A tyrosine supplies the only aromatic ring in a largely helical, lysine- and arginine-rich site on bacterial small ribosomal subunit protein bS20. The binder set against this site is a nanobody, numbered sequentially along its chain and not by an antibody scheme. All structures and outcomes here are computed, not measured.

Target sequence: MANTKTAKKQILVSRRNQERNVHFKTMLKTSIKKARTAMAGEDKEAAKAALDAAVKRIYKSATKRLIKKQNASRKVSRLMLAFNRQFGEKAEA

Starting nanobody: QVQLVESGGGLVQAGGSLRLSCAASGRTDNILSMGWFRQAPGKEREFVAVVHYADGGTDYAHSVKGRFTISRDNAKNTVYLQMNSLKPEDTAVYYCAVLYLEEYHRVRWYWGQGTQVTVSS

A model of the two together, with the target as the first chain:
Amino acid sequence: MANTKTAKKQILVSRRNQERNVHFKTMLKTSIKKARTAMAGEDKEAAKAALDAAVKRIYKSATKRLIKKQNASRKVSRLMLAFNRQFGEKAEA
Amino acid sequence: QVQLVESGGGLVQAGGSLRLSCAASGRTDNILSMGWFRQAPGKEREFVAVVHYADGGTDYAHSVKGRFTISRDNAKNTVYLQMNSLKPEDTAVYYCAVLYLEEYHRVRWYWGQGTQVTVSS
């Protein structure tokens, strides 16, 4: 009987954690989408701000172990490539 | 303070091959990706190829996929670009590029000085 009571508590805690993680993952997806949408526009400064916000959220998600650090680094690199393709960087060196 | 040195550029006939190399030195502890961009006269700098440090995955521009291969020497912070089946349209200054993670989660590109690749018809 103690095992059944413990199992029911574990199910409730697991459900609460799952709901919180889904919410946080949705916020991450939304931030990345906002950055990509801003990159499709003409306002470089707005796109840079959205990109910086997405980068911060990606790394925060990795710190919370919602995504692996390898996945965070790849996501950031691909966003930075997308920004560079849209707005470029002139060869000023 | 990342320093990049490219080599391997030159003049080659169409259909030929070249191998570019780039070594990173200085602060190399937080490199996220390393690769190549190019700039033809009068055009914007465009992406060519990149290797991601975290998992070794690669990405290529559509115009070079199947002809160019990027590879990395993990021990030396060096990347290579093997360019095969070269076309006159590949003529450009090729820049080594490093994507670096700085403090406060800021990410930026560092650039080499470039190496000229000229493909004659």

In the starting model, the binder's CDR3 lays Leu101 and His105 against that tyrosine, Tyr59, while Leu99, Val107 and Trp109 gather around target Met80. Ser33 of CDR1 and His52 of CDR2 hydrogen-bond to target Ser77, and Asp55 and Asp59 of CDR2 pair with target Arg74 and Arg78, respectively. Each step edits the best design so far, called the parent.

L101R/H105Y, applied to the starting design, yields a binder predicted to be tighter, and it becomes the parent. Both CDR3 positions keep their partners: Arg101 lies against target Tyr59 as the leucine did, and Tyr105 takes over the histidine's contacts with target Lys56 and Tyr59. Binder Val107 now also reaches Tyr59, and framework Trp111 meets target Ala91. The larger side chains may cover the ring more fully, but neither edit can be credited alone.

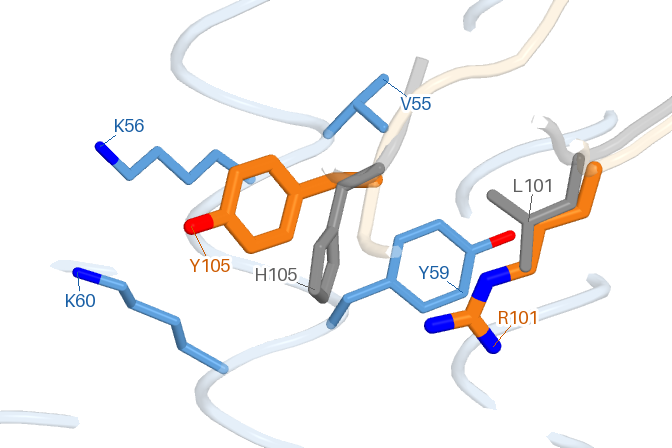
L101R/H105Y is shown with target Val55, Lys56, Tyr59 and Lys60, with old side chains in gray, new ones in orange and target residues in blue. Here and below, any dashes link polar atoms that lie close in one sampled model; the text goes by what most predictions agree on, which may be fewer bonds.

D55N/L99F makes the nanobody bind far worse in the prediction, and the parent stays. In the parent, binder Asp55 forms a salt bridge with target Arg74, and binder Leu99 rests on target Ser77 and Met80. The variant cannot be placed reliably on the target, so its contacts are unknown. The lost charge, the bulkier ring or both could be responsible.

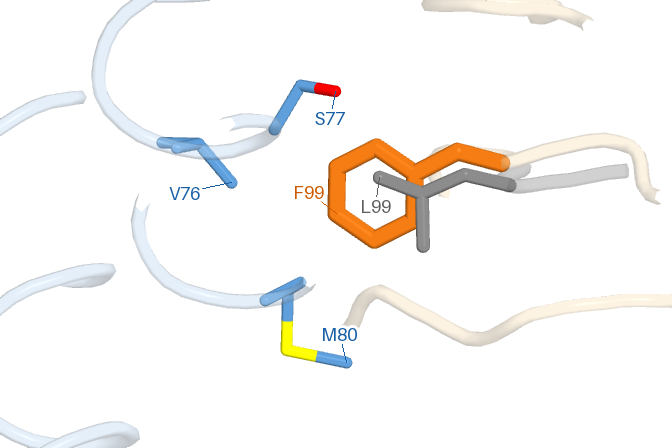
The L99F edit is shown with target Val76, Ser77 and Met80.

Under V107A, predicted binding is better, and the edit is carried forward. The CDR3 valine touches target Tyr59, Val76 and Met80, whereas alanine keeps only Met80. Other loops adjust: binder Leu32 gains target Ser73, and binder Ala54 trades Gln70 for Ser73 and Arg74. The salt bridges from binder Asp55 to Arg74 and from binder Asp59 to Arg78 are lost. A smaller side chain may let the nanobody settle differently along the helix, with a benefit that outweighs those losses.

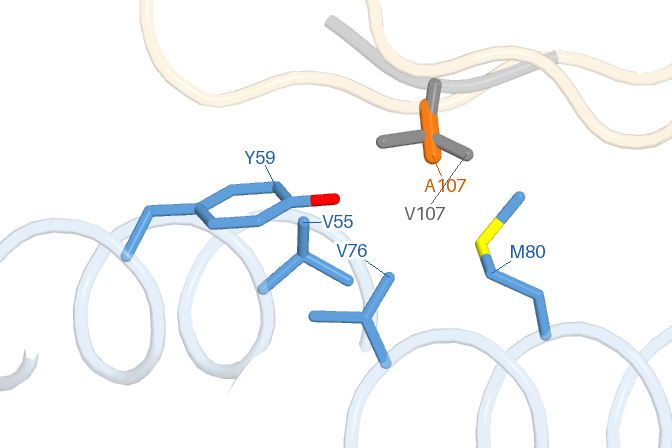
V107A is shown with target Val55, Tyr59, Val76 and Met80.

When R101G is introduced into the parent, modelled binding is greatly weakened, so Arg101 stays. Arginine lies against target Tyr59, and glycine hardly reaches it. Binder Leu32 picks up target Val76, but binder Ala54 loses Ser73 and binder Asp59 loses Leu81. Removing the side chain probably uncovers part of the tyrosine ring, and glycine may also make CDR3 more flexible.

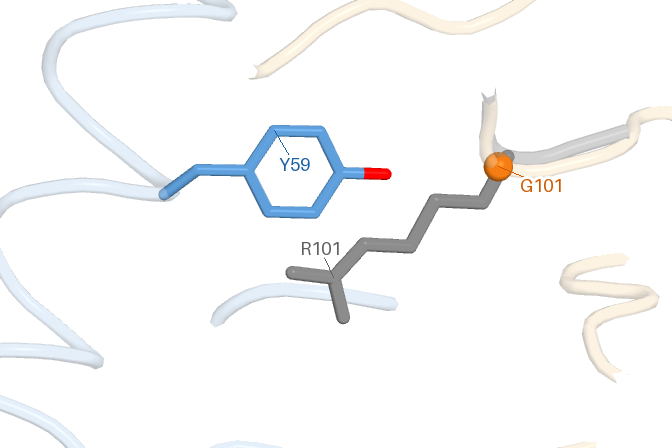
R101G is shown with target Tyr59.

R101P, at the same position, yields a binder expected to be far looser, and it is dropped. The parent's arginine packs against target Tyr59, but no dependable arrangement emerges for the proline variant. Proline restricts the backbone where glycine frees it, yet both fare badly. What they share is the lack of a long side chain, which suggests that reach toward the ring matters here.

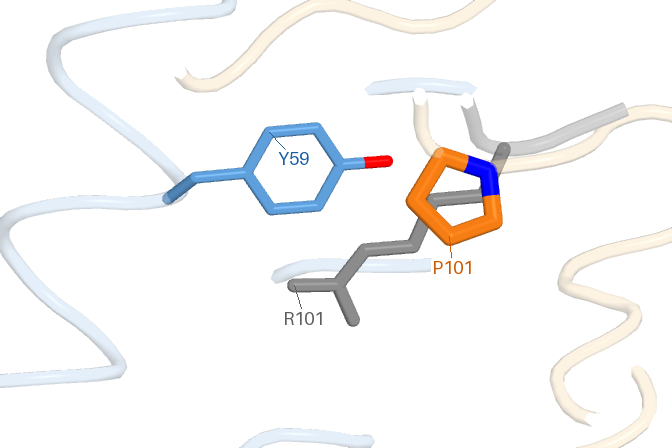
R101P is shown with target Tyr59.

D59N makes the design bind far worse by computation, and the aspartate is retained. In this parent, Asp59 of CDR2 touches target Leu81 and no longer has its original salt bridge to Arg78. Asparagine is nearly the same shape, yet the model finds no convincing way to dock it. The Leu81 contact does not explain so large an effect, though a general attraction between an acidic group and this basic surface might.

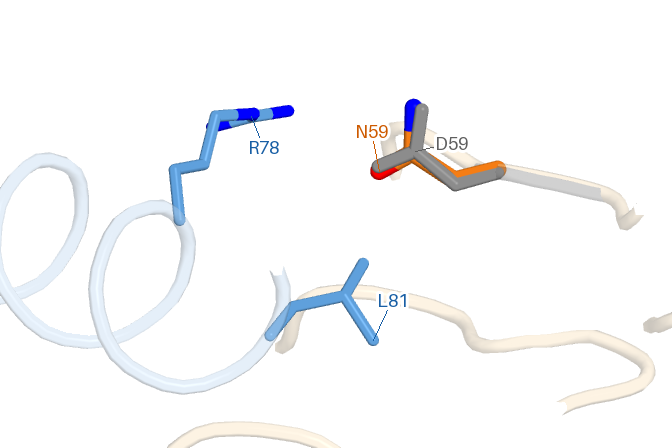
D59N, laid onto the parent's pose, is shown with target Arg78 and Leu81.

Under L99Y, predicted binding is far worse, and the parent is unchanged. Leu99 of CDR3 fits against target Ser77 and Met80, whereas the tyrosine variant has no trustworthy placement. This time an aromatic ring is tested at position 99 without a companion edit. Together with the earlier phenylalanine variant, it suggests a space that suits a branched aliphatic side chain and cannot take a larger, rigid ring.

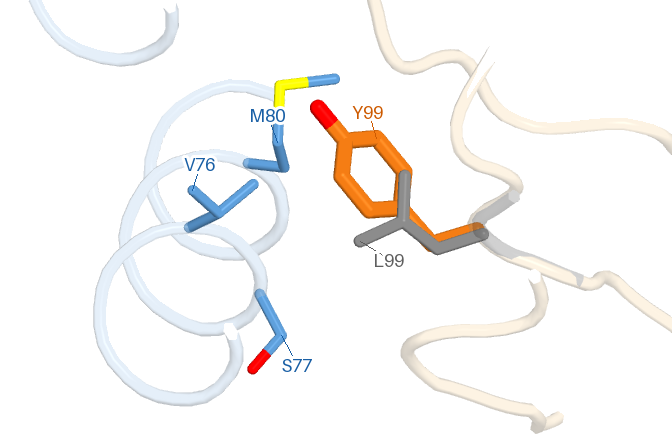
L99Y, laid onto the parent's pose, is shown with target Val76, Ser77 and Met80.

When Y105R is introduced, computed binding is left essentially unchanged, and the parent keeps its tyrosine. Arginine at this CDR3 position meets the same target residues, Lys56, Tyr59 and Lys60. Its long chain and flat guanidinium group can apparently stand in for a ring, with no evident net penalty for a positive charge beside the lysines.

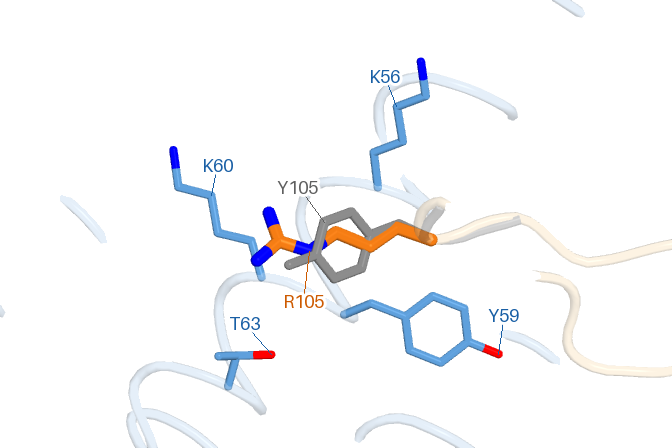
Y105R is shown with target Lys56, Tyr59, Lys60 and Thr63.

V50F, applied to the parent, yields a much looser binder in the model and is discarded. Val50 of CDR2 only grazes target Leu81, while phenylalanine packs against it, as framework Phe37 now does too. However, binder Ala54 slips from target Ser73 and Arg74 back to Gln70, and framework Arg45 loses target Ala91. The ring seems to act as a wedge, gaining a local contact at the expense of the wider fit.

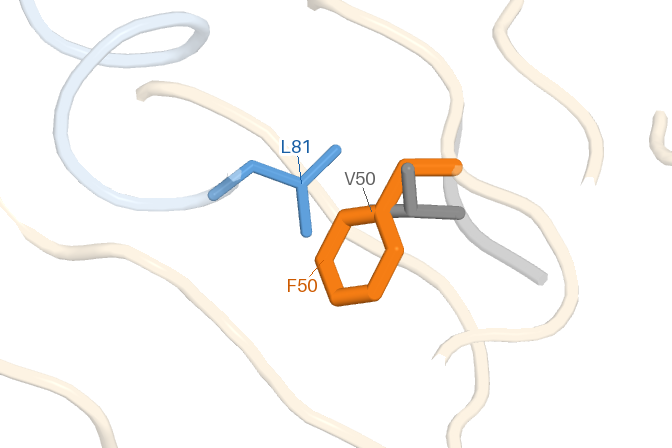
V50F is shown with target Leu81.

Y105D makes the nanobody bind far worse in the prediction, so Tyr105 remains. Aspartate still touches target Lys56 and Tyr59 but loses Lys60. Meanwhile CDR2 returns toward its starting arrangement: Ala54 exchanges target Ser73 for Gln70, Asp55 switches its salt bridge from target Arg78 to Arg74, and Asp59 regains Arg78. An acid might seem a natural partner for the lysines, but since tyrosine and arginine both serve, length and packing surface appear to count for more than complementary charge.

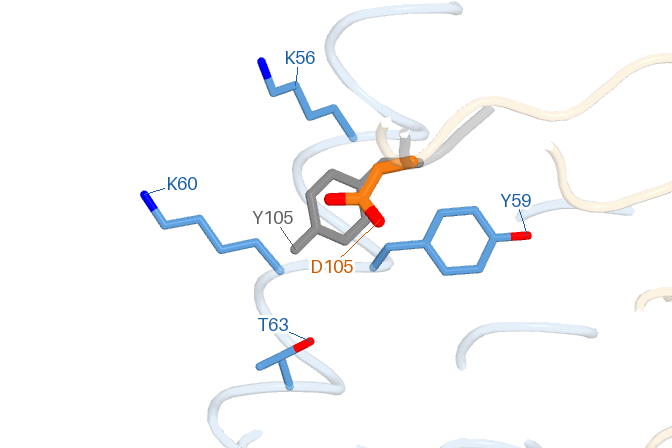
Y105D is shown with target Lys56, Tyr59, Lys60 and Thr63.

Under S33N, modelled binding is better, and this variant becomes the parent. By this step Ser33 of CDR1 has only a marginal contact with target Ser77. The longer asparagine hydrogen-bonds to both the side chain and the backbone of that serine, and neighbouring binder Leu32 adds packing and a backbone hydrogen bond to it. Framework Trp111 gains target Asn84, while binder Leu99 loses Ser77 and binder Arg45 loses Ala91. The amide probably spans a gap that the short hydroxyl no longer bridges.

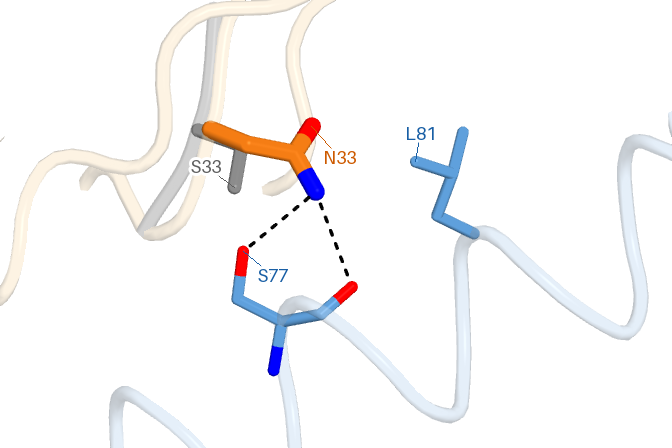
S33N is shown with target Ser77 and Leu81.

When Y104G is introduced into the new parent, predicted binding stays about the same, and the edit is not kept. Neither tyrosine nor glycine at this CDR3 position makes a lasting contact with the target. The contrast with glycine at position 101 suggests that the cost of removing a side chain in this loop depends on what it touches.

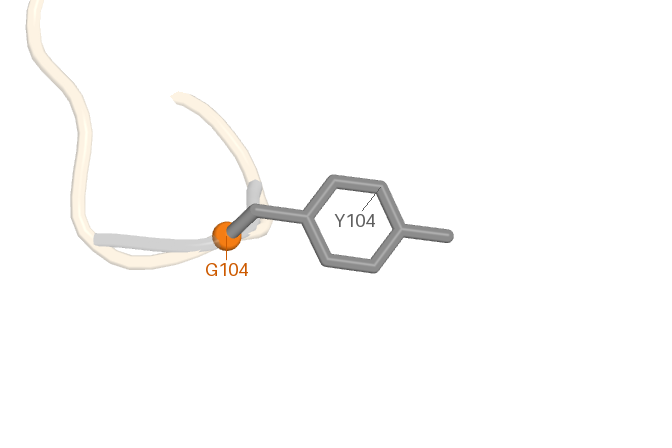
Y104G is shown with no target residue close enough to be drawn.

Y53F/R108A yields a binder computed to be equivalent to the parent, which stays. Position 53 in CDR2 has no persistent target contact with or without its hydroxyl. Arg108 in CDR3 has none either, and the alanine replacing it only brushes target Met80. Framework Trp111 loses its contact with target Glu89 at no apparent net cost.

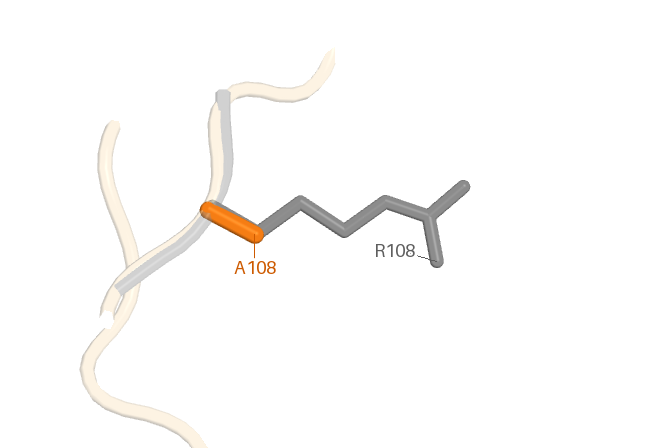
The R108A edit of this pair is shown with no target residue close enough to be drawn.

R108A alone makes the design bind no differently in the model, and it too is left behind. Again an arginine with no stable partner gives way to an alanine at the fringe of target Met80. Isolating the edit indicates that the previous step does not hide a gain cancelled by a loss.

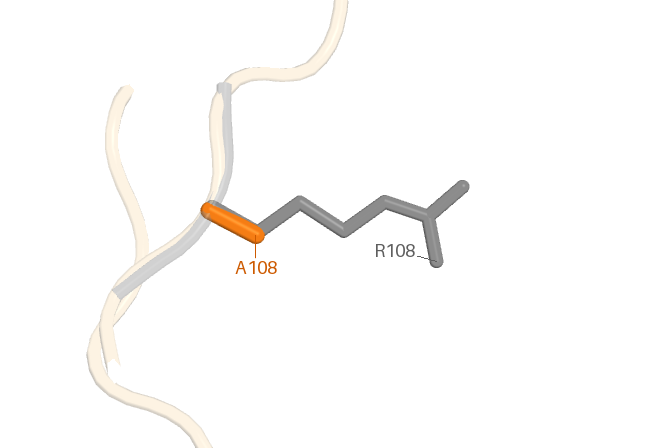
R108A alone is shown with no target residue close enough to be drawn.

Under H52L, predicted binding is worse, and the histidine is retained. His52 of CDR2 packs against target Ser77 and Arg78 and hydrogen-bonds to the serine. Leucine preserves the packing but cannot make the bond. Binder Leu32 also loses its packing on Ser77, and a new salt bridge from binder Asp59 to target Arg85 does not make up the difference. The position appears to need a polar group as well as bulk.

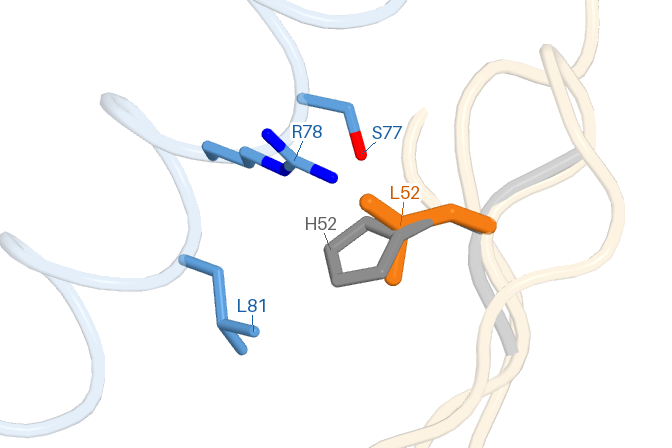
H52L is shown with target Ser77, Arg78 and Leu81.

When E103P is introduced into the parent, expected binding is essentially unchanged, and the edit is not adopted. Neither glutamate nor proline at this CDR3 position engages the target steadily. The loop seems to tolerate both the lost charge and a constrained backbone at this point.

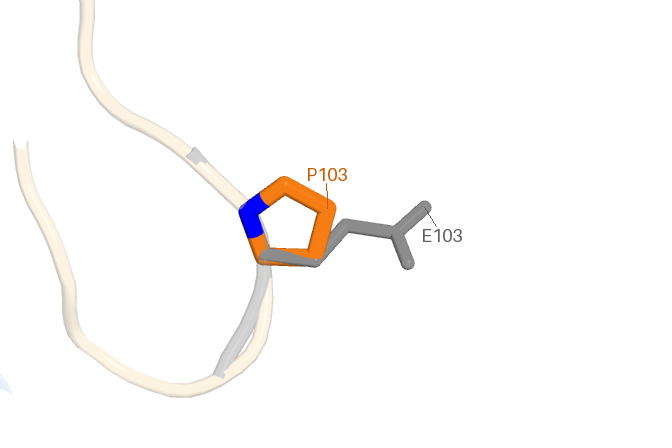
E103P is shown with no target residue close enough to be drawn.

The best design overall carries S33N/L101R/H105Y/V107A. It is predicted to bind far better than the starting nanobody, and its interface is modelled with confidence.

Final nanobody: QVQLVESGGGLVQAGGSLRLSCAASGRTDNILNMGWFRQAPGKEREFVAVVHYADGGTDYAHSVKGRFTISRDNAKNTVYLQMNSLKPEDTAVYYCAVLYREEYYRARWYWGQGTQVTVSS

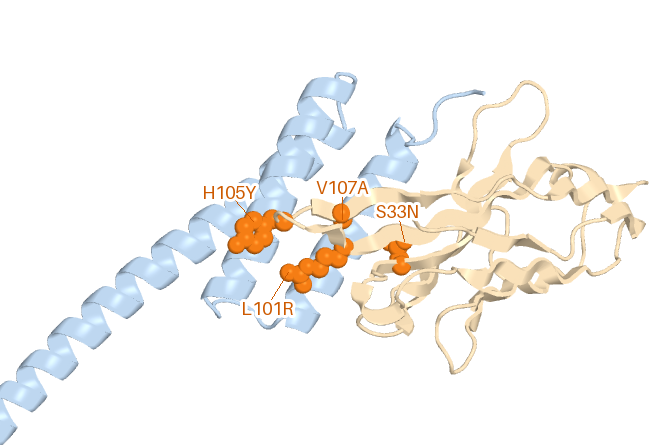
The whole final complex is shown with the target in pale blue, the binder in pale orange and the side chains that differ from the start as orange spheres.

The predictions favor a binder that surrounds target Ser77 with hydrogen-bonding partners: an asparagine at 33, a histidine at 52 and the backbone of Leu32. Around target Tyr59 and its flanking lysines they favor long or flat side chains, with arginine at binder position 101 and tyrosine or arginine at 105. Target Met80 and Leu81 are best met by a closely sized nonpolar surface, formed here by binder Leu99, a small Ala107 and Val50, along with the untested Phe47 and Trp109. Negative charge in CDR2 appears worth keeping at Asp59, and possibly at Asp55, which is never edited alone.

The changes to avoid, by the same predictions, are aromatic rings at binder positions 50 and 99, glycine or proline at 101, a short acid at 105, a neutral amide at 59 and a purely nonpolar side chain at 52. Positions 53, 103, 104 and 108 make little or no contact with the target and tolerate the replacements tried.